Client: What is the target, and where is its site?

Consultant: It is a metallopeptidase family protein from Desulfuromonadales, possibly just one domain. The site combines an exposed strand, the helix beside it and nearby loops.

Client: The target sequence is: MVKRRSFEERIEEVVSGLPEEYAGRLDNLVFIVEERPDAEKLAALGFDAPEELLGYYDGIPLTERTHDQVSYGPDRIYLFRRAIEEESKVSGLPLQRVIRETMWHEIAHYFGFSEEEMDPIEAQWLGGE

The starting design, a 63-residue minibinder, is: PNYRYEPLGPNVLVIYEPREGADGDGGGDEDNLRVIIAFFSEPPETEAEAERRIEVAIAAARR

A model of the two together, with the target as the first chain:
Amino acid sequence: MVKRRSFEERIEEVVSGLPEEYAGRLDNLVFIVEERPDAEKLAALGFDAPEELLGYYDGIPLTERTHDQVSYGPDRIYLFRRAIEEESKVSGLPLQRVIRETMWHEIAHYFGFSEEEMDPIEAQWLGGE
Amino acid sequence: PNYRYEPLGPNVLVIYEPREGADGDGGGDEDNLRVIIAFFSEPPETEAEAERRIEVAIAAARR
Repeated sequence: MVKRRSFEERIEEVVSGLPEEYAGRLDNLVFIVEERPDAEKLAALGFDAPEELLGYYDGIPLTERTHDQVSYGPDRIYLFRRAIEEESKVSGLPLQRVIRETMWHEIAHYFGFSEEEMDPIEAQWLGGE
Repeated sequence: PNYRYEPLGPNVLVIYEPREGADGDGGGDEDNLRVIIAFFSEPPETEAEAERRIEVAIAAARR
């Protein structure tokens, strides 16, 4: 008998697949699952429709912090369940892959990686599975 | 408390927090929950530490 994995279990699986050195550095970060983004958040970020926004990192990347700055609580990564599920359906990609790609992009922002660094770091993370 | 939580692994907590009447955009019960997932490098040493971690996670989500 096969149990269906919850959205939350799939998120845990994505983090479990990271090399320990990265998985152990998520203490100052929380993931927040919402069905869809607020209209104010969409407008502030310049999006016209909720399905355009799958995830969003809300914090100060490490590359933008100074030695004097102290984070006042965890940074936040939002994951928007409806948009992620719709992307999986429209693209034909497995849900787990869409979640992983969305999360890894935002986690990479948390660590301060540039867009050019995304492919190399994601290749490294795939090798740790 | 208005939330419930469960572990997903030794160092992973999931917190389900009710959302009330925001936007009028609700559907079933699943659409009315905020879900917060927190990962830790080490398990909590005490129940009090576990509860503190939950409160910190909720406060961050509410900001």

How do they meet?

Consultant: The binder's third strand pairs with the target's backbone at Phe31 and Val33, and its helix lies against target Pro74. Every structure and every edit's effect here is inferred from computer prediction, not measured.

Client: The first trial is Phe39→Tyr/Ala57→Asp. Binder Phe39 rests against target Ile11, Glu12, Val15 and Phe31, while Ala57 grazes target Val30. What's the predicted binding outcome?

Consultant: A large reduction, with no reliable placement of the binder. Both edits put polar groups near greasy surfaces, so either could be responsible.

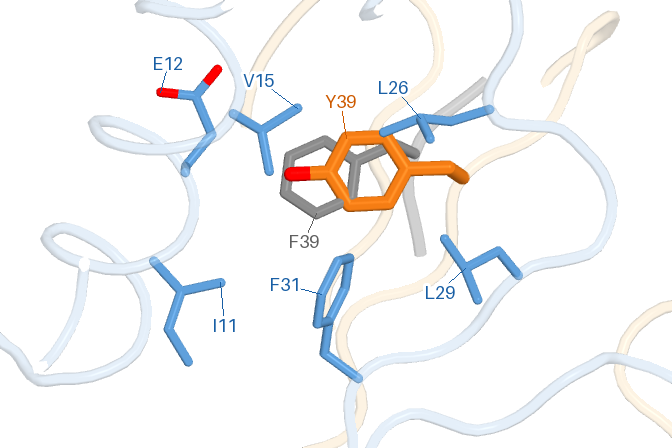
Phe39→Tyr near target Ile11, Val15 and Phe31, with the old side chain gray, the new one orange and target residues blue. Dashes in these pictures mark polar contacts in a single prediction; the text follows the consensus of the predictions, so the two can differ.

Client: Take Asp31→Gln/Ile37→Tyr. Binder Asp31 forms a salt bridge with target Arg82 but sits near Glu35. Ile37 touches target Glu8 and Ile11 and pairs with Phe31. Is predicted binding preserved, improved or reduced?

Consultant: Reduced. Gln31 has no lasting partner. Tyr37 keeps the pairing and hydrogen-bonds to the target's Glu8 backbone, but binder Leu8 and Val12 lose their contacts. The ring may crowd the target helix, and the lost bridge may also matter.

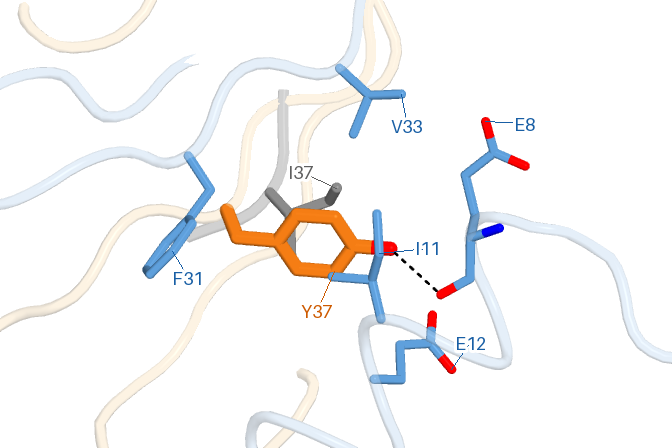
Ile37→Tyr beside target Glu8, Ile11, Glu12 and Phe31.

Client: In Phe39→Trp/Arg63→Tyr, Phe39 starts in that greasy patch, and Arg63 hydrogen-bonds to the target's Pro74 backbone while lying against Arg76. Does this improve predicted binding?

Consultant: No, it makes it worse. Trp39 keeps target Val15 but leaves Ile11 and Phe31 for Ala23, Gly24, Leu26 and Asp27, suggesting it is too large for the original spot. Tyr63 also loses the hydrogen bond.

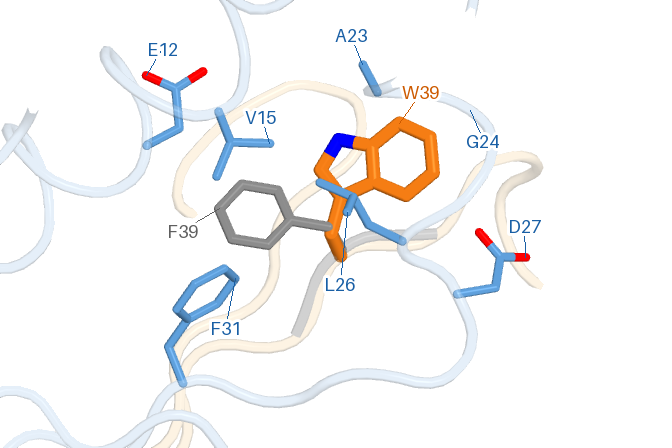
Phe39→Trp among target Val15, Leu26, Asp27 and Phe31.

Client: With Pro1→Ser/Tyr16→Arg, Pro1 has no lasting target contact, and Tyr16, on the binder's second strand, brushes target Glu8. Gain, loss or no change?

Consultant: A predicted gain, so this becomes the current lead. Arg16 forms a salt bridge with target Glu8, while Ser1 stays free. A positive charge suits this acidic helix, though neither edit is tested alone.

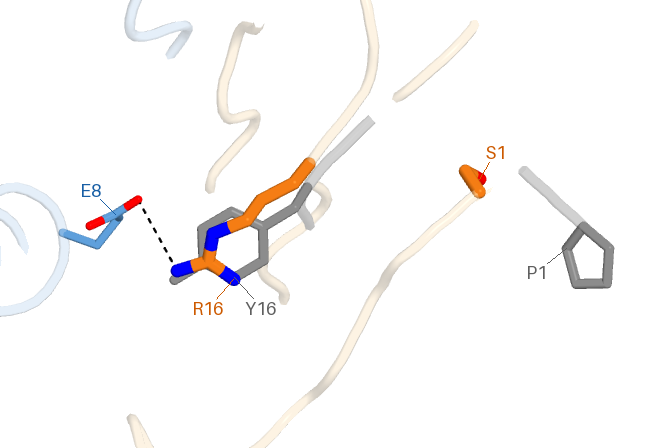
Pro1→Ser/Tyr16→Arg, shown with target Glu8.

Client: Next is Leu33→Phe/Ser41→Pro. Leu33 skims target Val33 and Glu34, and Ser41, in a loop, hydrogen-bonds to target Asp27. Is the variant expected to hold on as well as the current lead?

Consultant: Yes, just as well, but the lead stays. Phe33 makes no lasting contact, and Pro41 leans on target Asp27. Those hydrogen bonds appear replaceable.

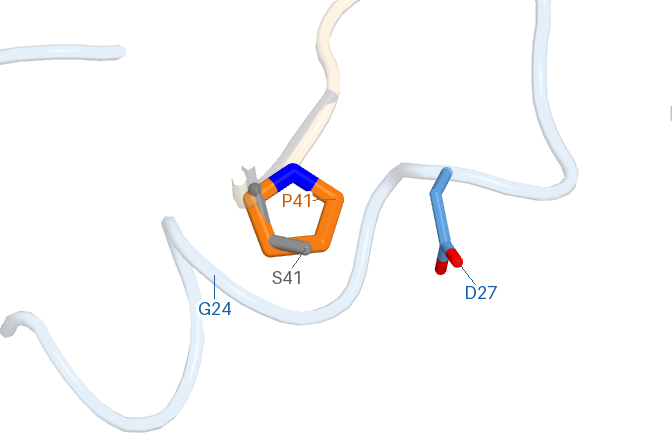
Ser41→Pro near target Gly24 and Asp27.

Client: Consider Val35→Ser/Arg53→His. Val35 touches target Glu8 and pairs with Val33, while Arg53 has no steady partner. What's the modelled outcome?

Consultant: No meaningful shift. Ser35 keeps the pairing and hydrogen-bonds to target Glu8, and His53 stays free. The new bond may simply offset the lost hydrophobic bulk.

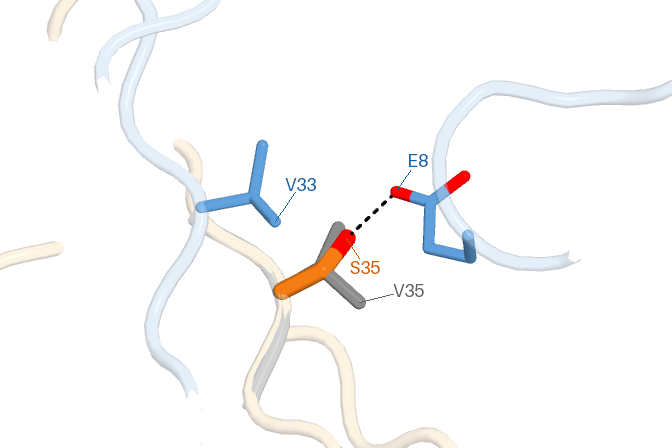
Val35→Ser beside target Glu8 and Val33.

Client: Gly9→Ser/Val35→Ser changes that same valine beside target Glu8, plus a first-strand glycine with no steady contact. Is predicted binding preserved, improved or reduced?

Consultant: Preserved. Ser35 again bonds to target Glu8, and Ser9 finds no partner. Position 35 seems comfortable with a small polar residue.

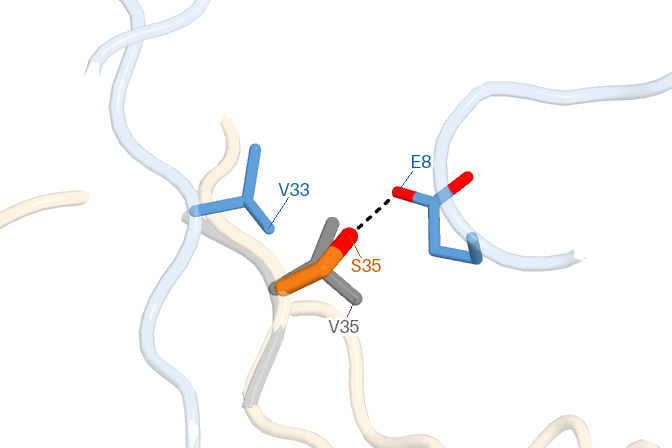
Val35→Ser with target Glu8 and Val33.

Client: Now Arg16→Lys/Arg19→Ala/Asp31→Asn/Arg34→Ala. In the current lead, Arg16 bridges to target Glu8, Arg19 touches target Glu34 and the Arg36 backbone, Asp31 is near target Glu35, and Arg34 touches target Ile32 and bridges to Glu34. Does this improve predicted binding?

Consultant: No, it makes it far worse, and no trustworthy complex emerges. Removing the arginines around target Glu34 is a plausible cause, but the four edits cannot be separated.

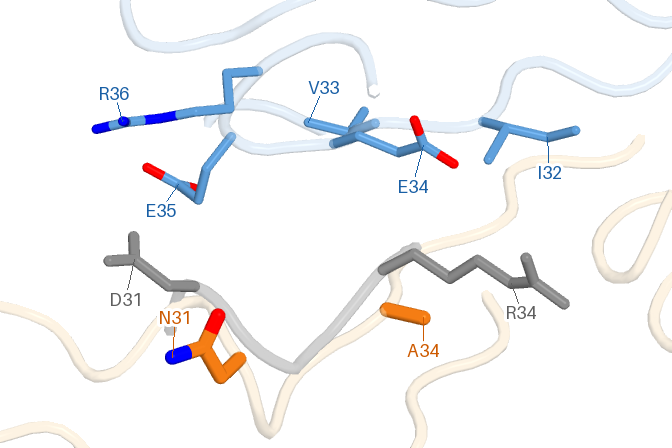
Asp31→Asn/Arg34→Ala near target Ile32, Glu34 and Glu35.

Client: Take Leu8→Phe/Asp31→His/Ile37→Ala/Phe39→Leu. Leu8 touches target Glu8 and Glu9, Asp31 neighbours target Glu35, and Ile37 and Phe39 both cover target Ile11. Gain, loss or no change?

Consultant: A large predicted loss, leaving the binder's position uncertain. Shrinking both 37 and 39 probably underfills the space between the target's helix and strand, though the other edits may contribute.

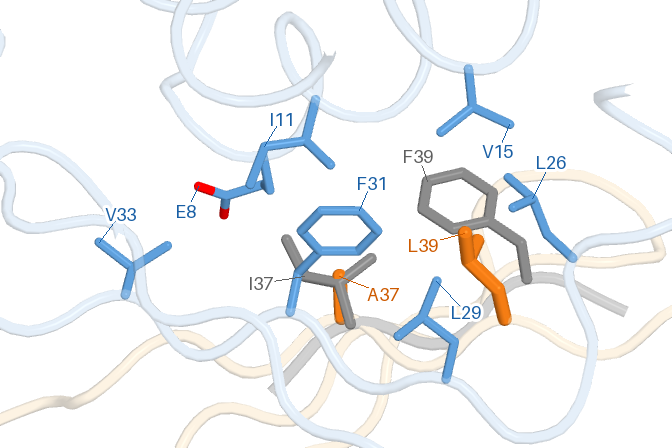
Ile37→Ala/Phe39→Leu near target Ile11, Val15 and Phe31.

Client: In Glu30→Asn/Arg34→Met, Glu30 starts with a salt bridge to target Arg81, and Arg34 with one to target Glu34. Is the variant expected to hold on as well?

Consultant: No, far less well. Asn30 only brushes target Glu35, and Met34 keeps just the contact with target Ile32. Both bridges vanish, suggesting that at least one matters.

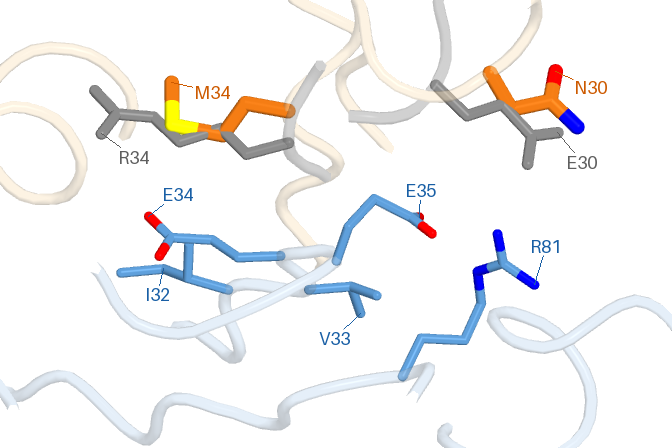
Glu30→Asn/Arg34→Met near target Ile32, Glu34, Glu35 and Arg81.

Client: Arg16→Tyr/Glu30→Pro changes the residues bridging to target Glu8 and Arg81. What's the predicted outcome?

Consultant: No meaningful shift. Tyr16 grazes target Glu8, and Pro30 rests on target Glu35. Neither bridge looks essential, unless proline compensates. That points toward Arg34 in the previous loss, and cautions against crediting Arg16 alone for the earlier gain.

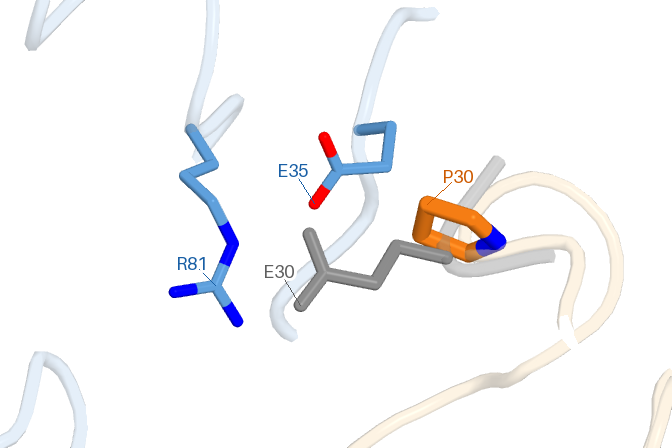
Glu30→Pro near target Glu35 and Arg81.

Client: Next is Leu33→Glu/Val35→Leu/Ile37→Leu/Ala60→Val. Leu33 skims the target strand, Val35 and Ile37 pair with it, and Ala60, in the binder's helix, touches target Pro74 and bonds to Arg76. Is predicted binding preserved, improved or reduced?

Consultant: Reduced. Glu33 has no partner, but the pairing survives, Leu35 adds contact with target Val33, and Val60 adds target Val30. The contacts don't clearly explain the decline, although leucine generally favors strands less than valine or isoleucine.

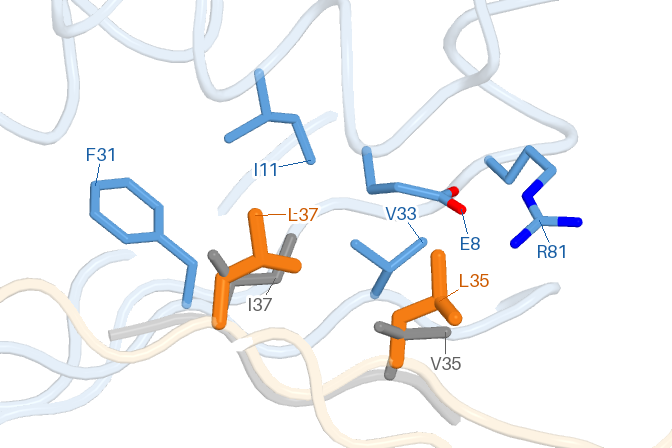
Val35→Leu/Ile37→Leu beside target Glu8, Ile11, Phe31 and Val33.

Client: Consider Asp31→Asn/Arg34→Ile/Ile36→Pro/Phe39→Thr. Asp31 is near target Glu35, Arg34 bridges to target Glu34, Ile36 brushes target Val30 and Phe31, and Phe39 fills the greasy patch. Does this improve predicted binding?

Consultant: No, it makes it far worse, with no dependable binding arrangement. Proline lacks a backbone NH and could disrupt the binder's sheet, while Arg34's charge and Phe39's ring disappear too.

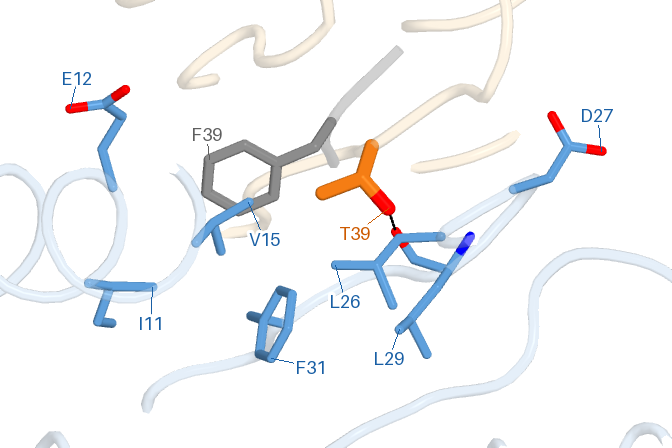
Phe39→Thr near target Ile11, Val15 and Phe31.

Client: Glu30→Pro/Val35→Ser changes the partner of target Arg81 and the valine beside target Glu8. Gain, loss or no change?

Consultant: No predicted change. Pro30 grazes target Glu35, and Ser35 hydrogen-bonds to target Glu8. The Arg81 bridge again seems dispensable.

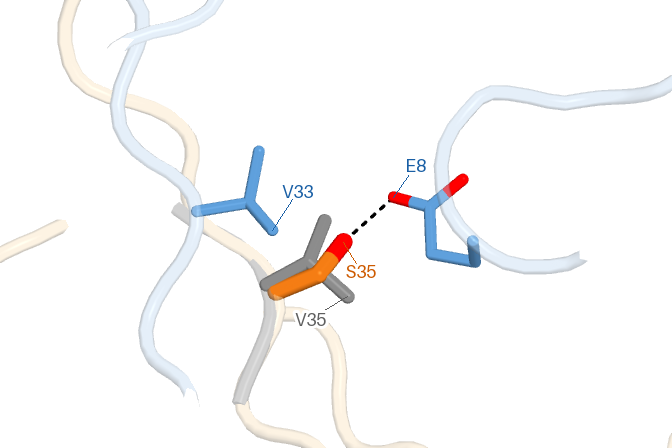
Val35→Ser next to target Glu8 and Val33.

Client: In Val35→Glu/Ala60→Trp, Val35 starts against target Glu8, and Ala60 touches target Pro74 with a backbone bond to Arg76. Is the variant expected to hold on as well?

Consultant: No, less well. Binder Glu35 reaches target Arg81 but sits near the negative Glu8. Trp60 touches target Gly73 and Pro74 and loses the Arg76 bond. Repulsion, bulk or both could explain it.

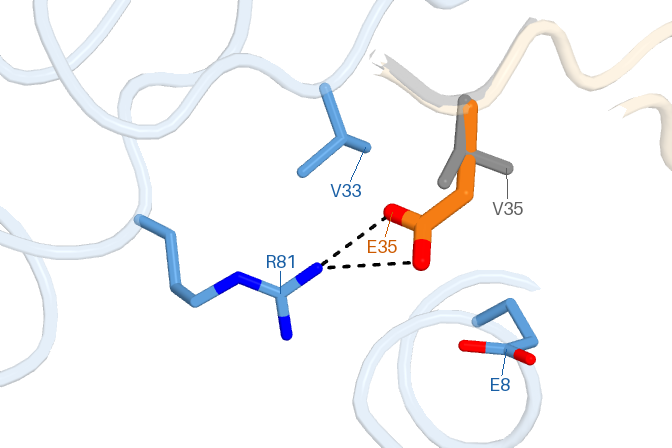
Val35→Glu with target Glu8, Val33 and Arg81.

Client: Take Leu8→Gln/Arg63→Phe. Leu8 lies against target Glu8 and Glu9, and Arg63 bonds to the target's Pro74 backbone near Arg76. What's the predicted outcome?

Consultant: A large reduction. Gln8 loses contact, Phe63 rests on target Arg76 without that bond, and binder Phe39 slips off target Ile11 and Glu12. Leu8 may help seat the sheet on the target helix, though Arg63's bond may count too.

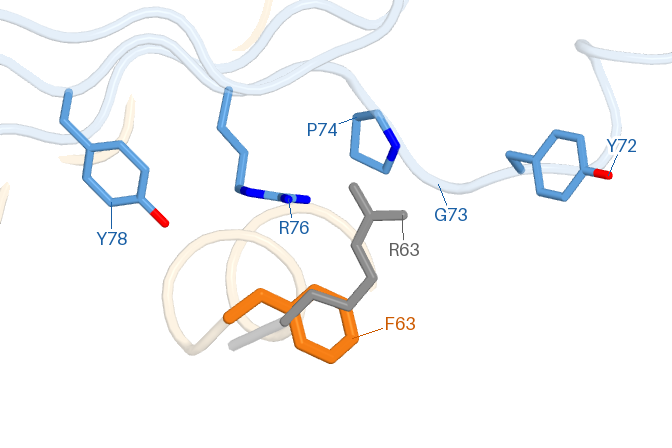
Arg63→Phe near target Tyr72, Pro74 and Arg76.

Client: Now Arg19→Tyr/Glu30→Phe/Asp31→Phe/Val35→Ile. Arg19 bonds to the target's Arg36 backbone, Glu30 bridges to target Arg81, Asp31 is near target Glu35, and Val35 touches target Glu8. Is predicted binding preserved, improved or reduced?

Consultant: Reduced. Tyr19 bonds to the target's Glu35 backbone instead, Ile35 adds contact with target Val33, and neither new phenylalanine finds a partner. Binder Phe39 loses target Ile11 and Glu12. Greasy rings probably suit this charged region poorly.

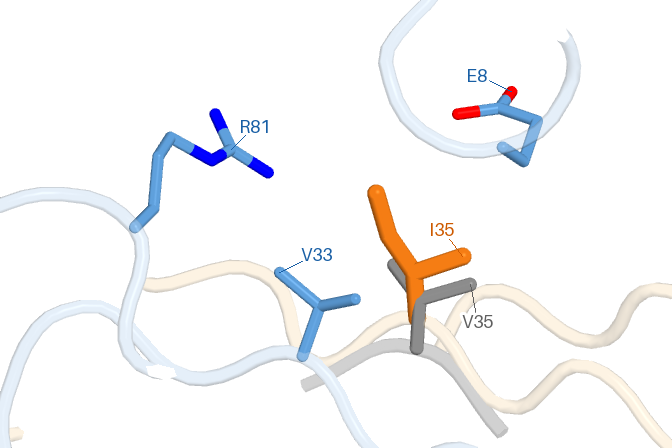
Val35→Ile beside target Glu8, Val33 and Arg81.

Client: Next is Glu6→Tyr/Glu30→Pro/Val35→Ser/Ser41→Pro. Glu6 has no steady contact, while the others meet target Arg81, Glu8 and Asp27, respectively. Does this improve predicted binding?

Consultant: Yes, and it becomes the current lead. Tyr6 brushes target Glu8, Ser35 hydrogen-bonds to it, Pro30 grazes target Glu35, and Pro41 rests on target Asp27. Three of these edits appear in neutral trials, so losing Glu6's charge near the acidic helix may help, but so may the combination.

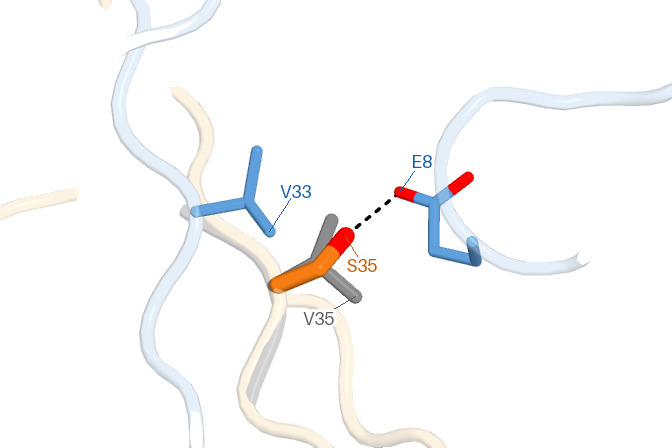
Val35→Ser shown with target Glu8 and Val33.

Client: Consider Leu8→Tyr/Pro30→Val/Ser35→Gln/Ile36→Met. Leu8 touches target Glu8 and Glu9, Pro30 grazes target Glu35, Ser35 bonds to target Glu8, and Ile36 rests on target Val30. Gain, loss or no change?

Consultant: A large predicted loss, with no credible docking. Bigger residues at 8 and 35 may crowd target Glu8, but no edit is isolated.

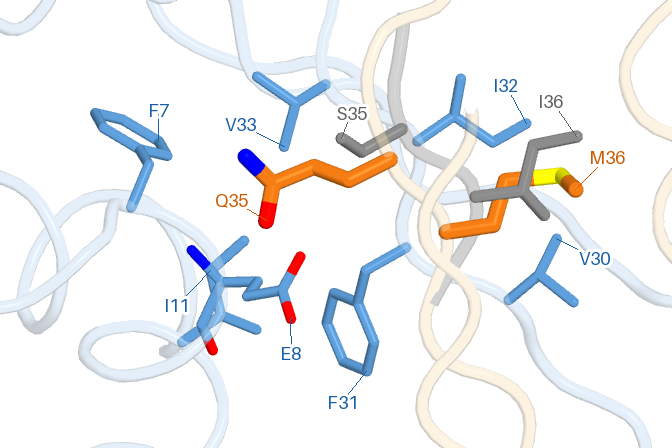
Ser35→Gln/Ile36→Met near target Glu8, Val30 and Val33.

Client: Which design is best overall?

Consultant: The one carrying Pro1→Ser/Glu6→Tyr/Tyr16→Arg/Glu30→Pro/Val35→Ser/Ser41→Pro. It is predicted to bind far better than the start, with a confidently modelled interface.

Its sequence is: SNYRYYPLGPNVLVIREPREGADGDGGGDPDNLRSIIAFFPEPPETEAEAERRIEVAIAAARR

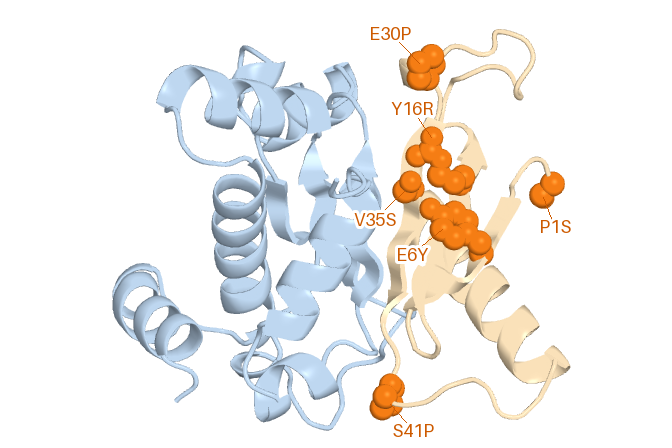
The whole final complex, with the target pale blue, the binder pale orange and side chains that differ from the start as orange spheres.

Client: So what does this target want from a binder?

Consultant: The predictions favor a strand that pairs with target Phe31 and Val33 through binder positions 37 and 35. They favor hydrophobic side chains of the original size against the target helix: Leu8 on Glu8 and Glu9, Ile37 on Ile11, and Phe39 among Ile11, Val15 and Phe31.

Around that core, they favor binder Arg34 at target Glu34, a small serine or valine at 35, and possibly Arg16 at target Glu8. Binder Asp31 bridges to target Arg36 and Arg82 in the best design, while a small Ala60 and a hydrogen-bonding Arg63 suit the target's Pro74 loop. Binder loop positions 30 and 41 accept proline.

Since the edits come in groups, the cautions are inferences too. The predictions argue against resizing binder residues 8, 37 or 39, removing Arg34's charge, adding acid near target Glu8, putting proline inside the pairing strand, and adding bulk at 35 or 60.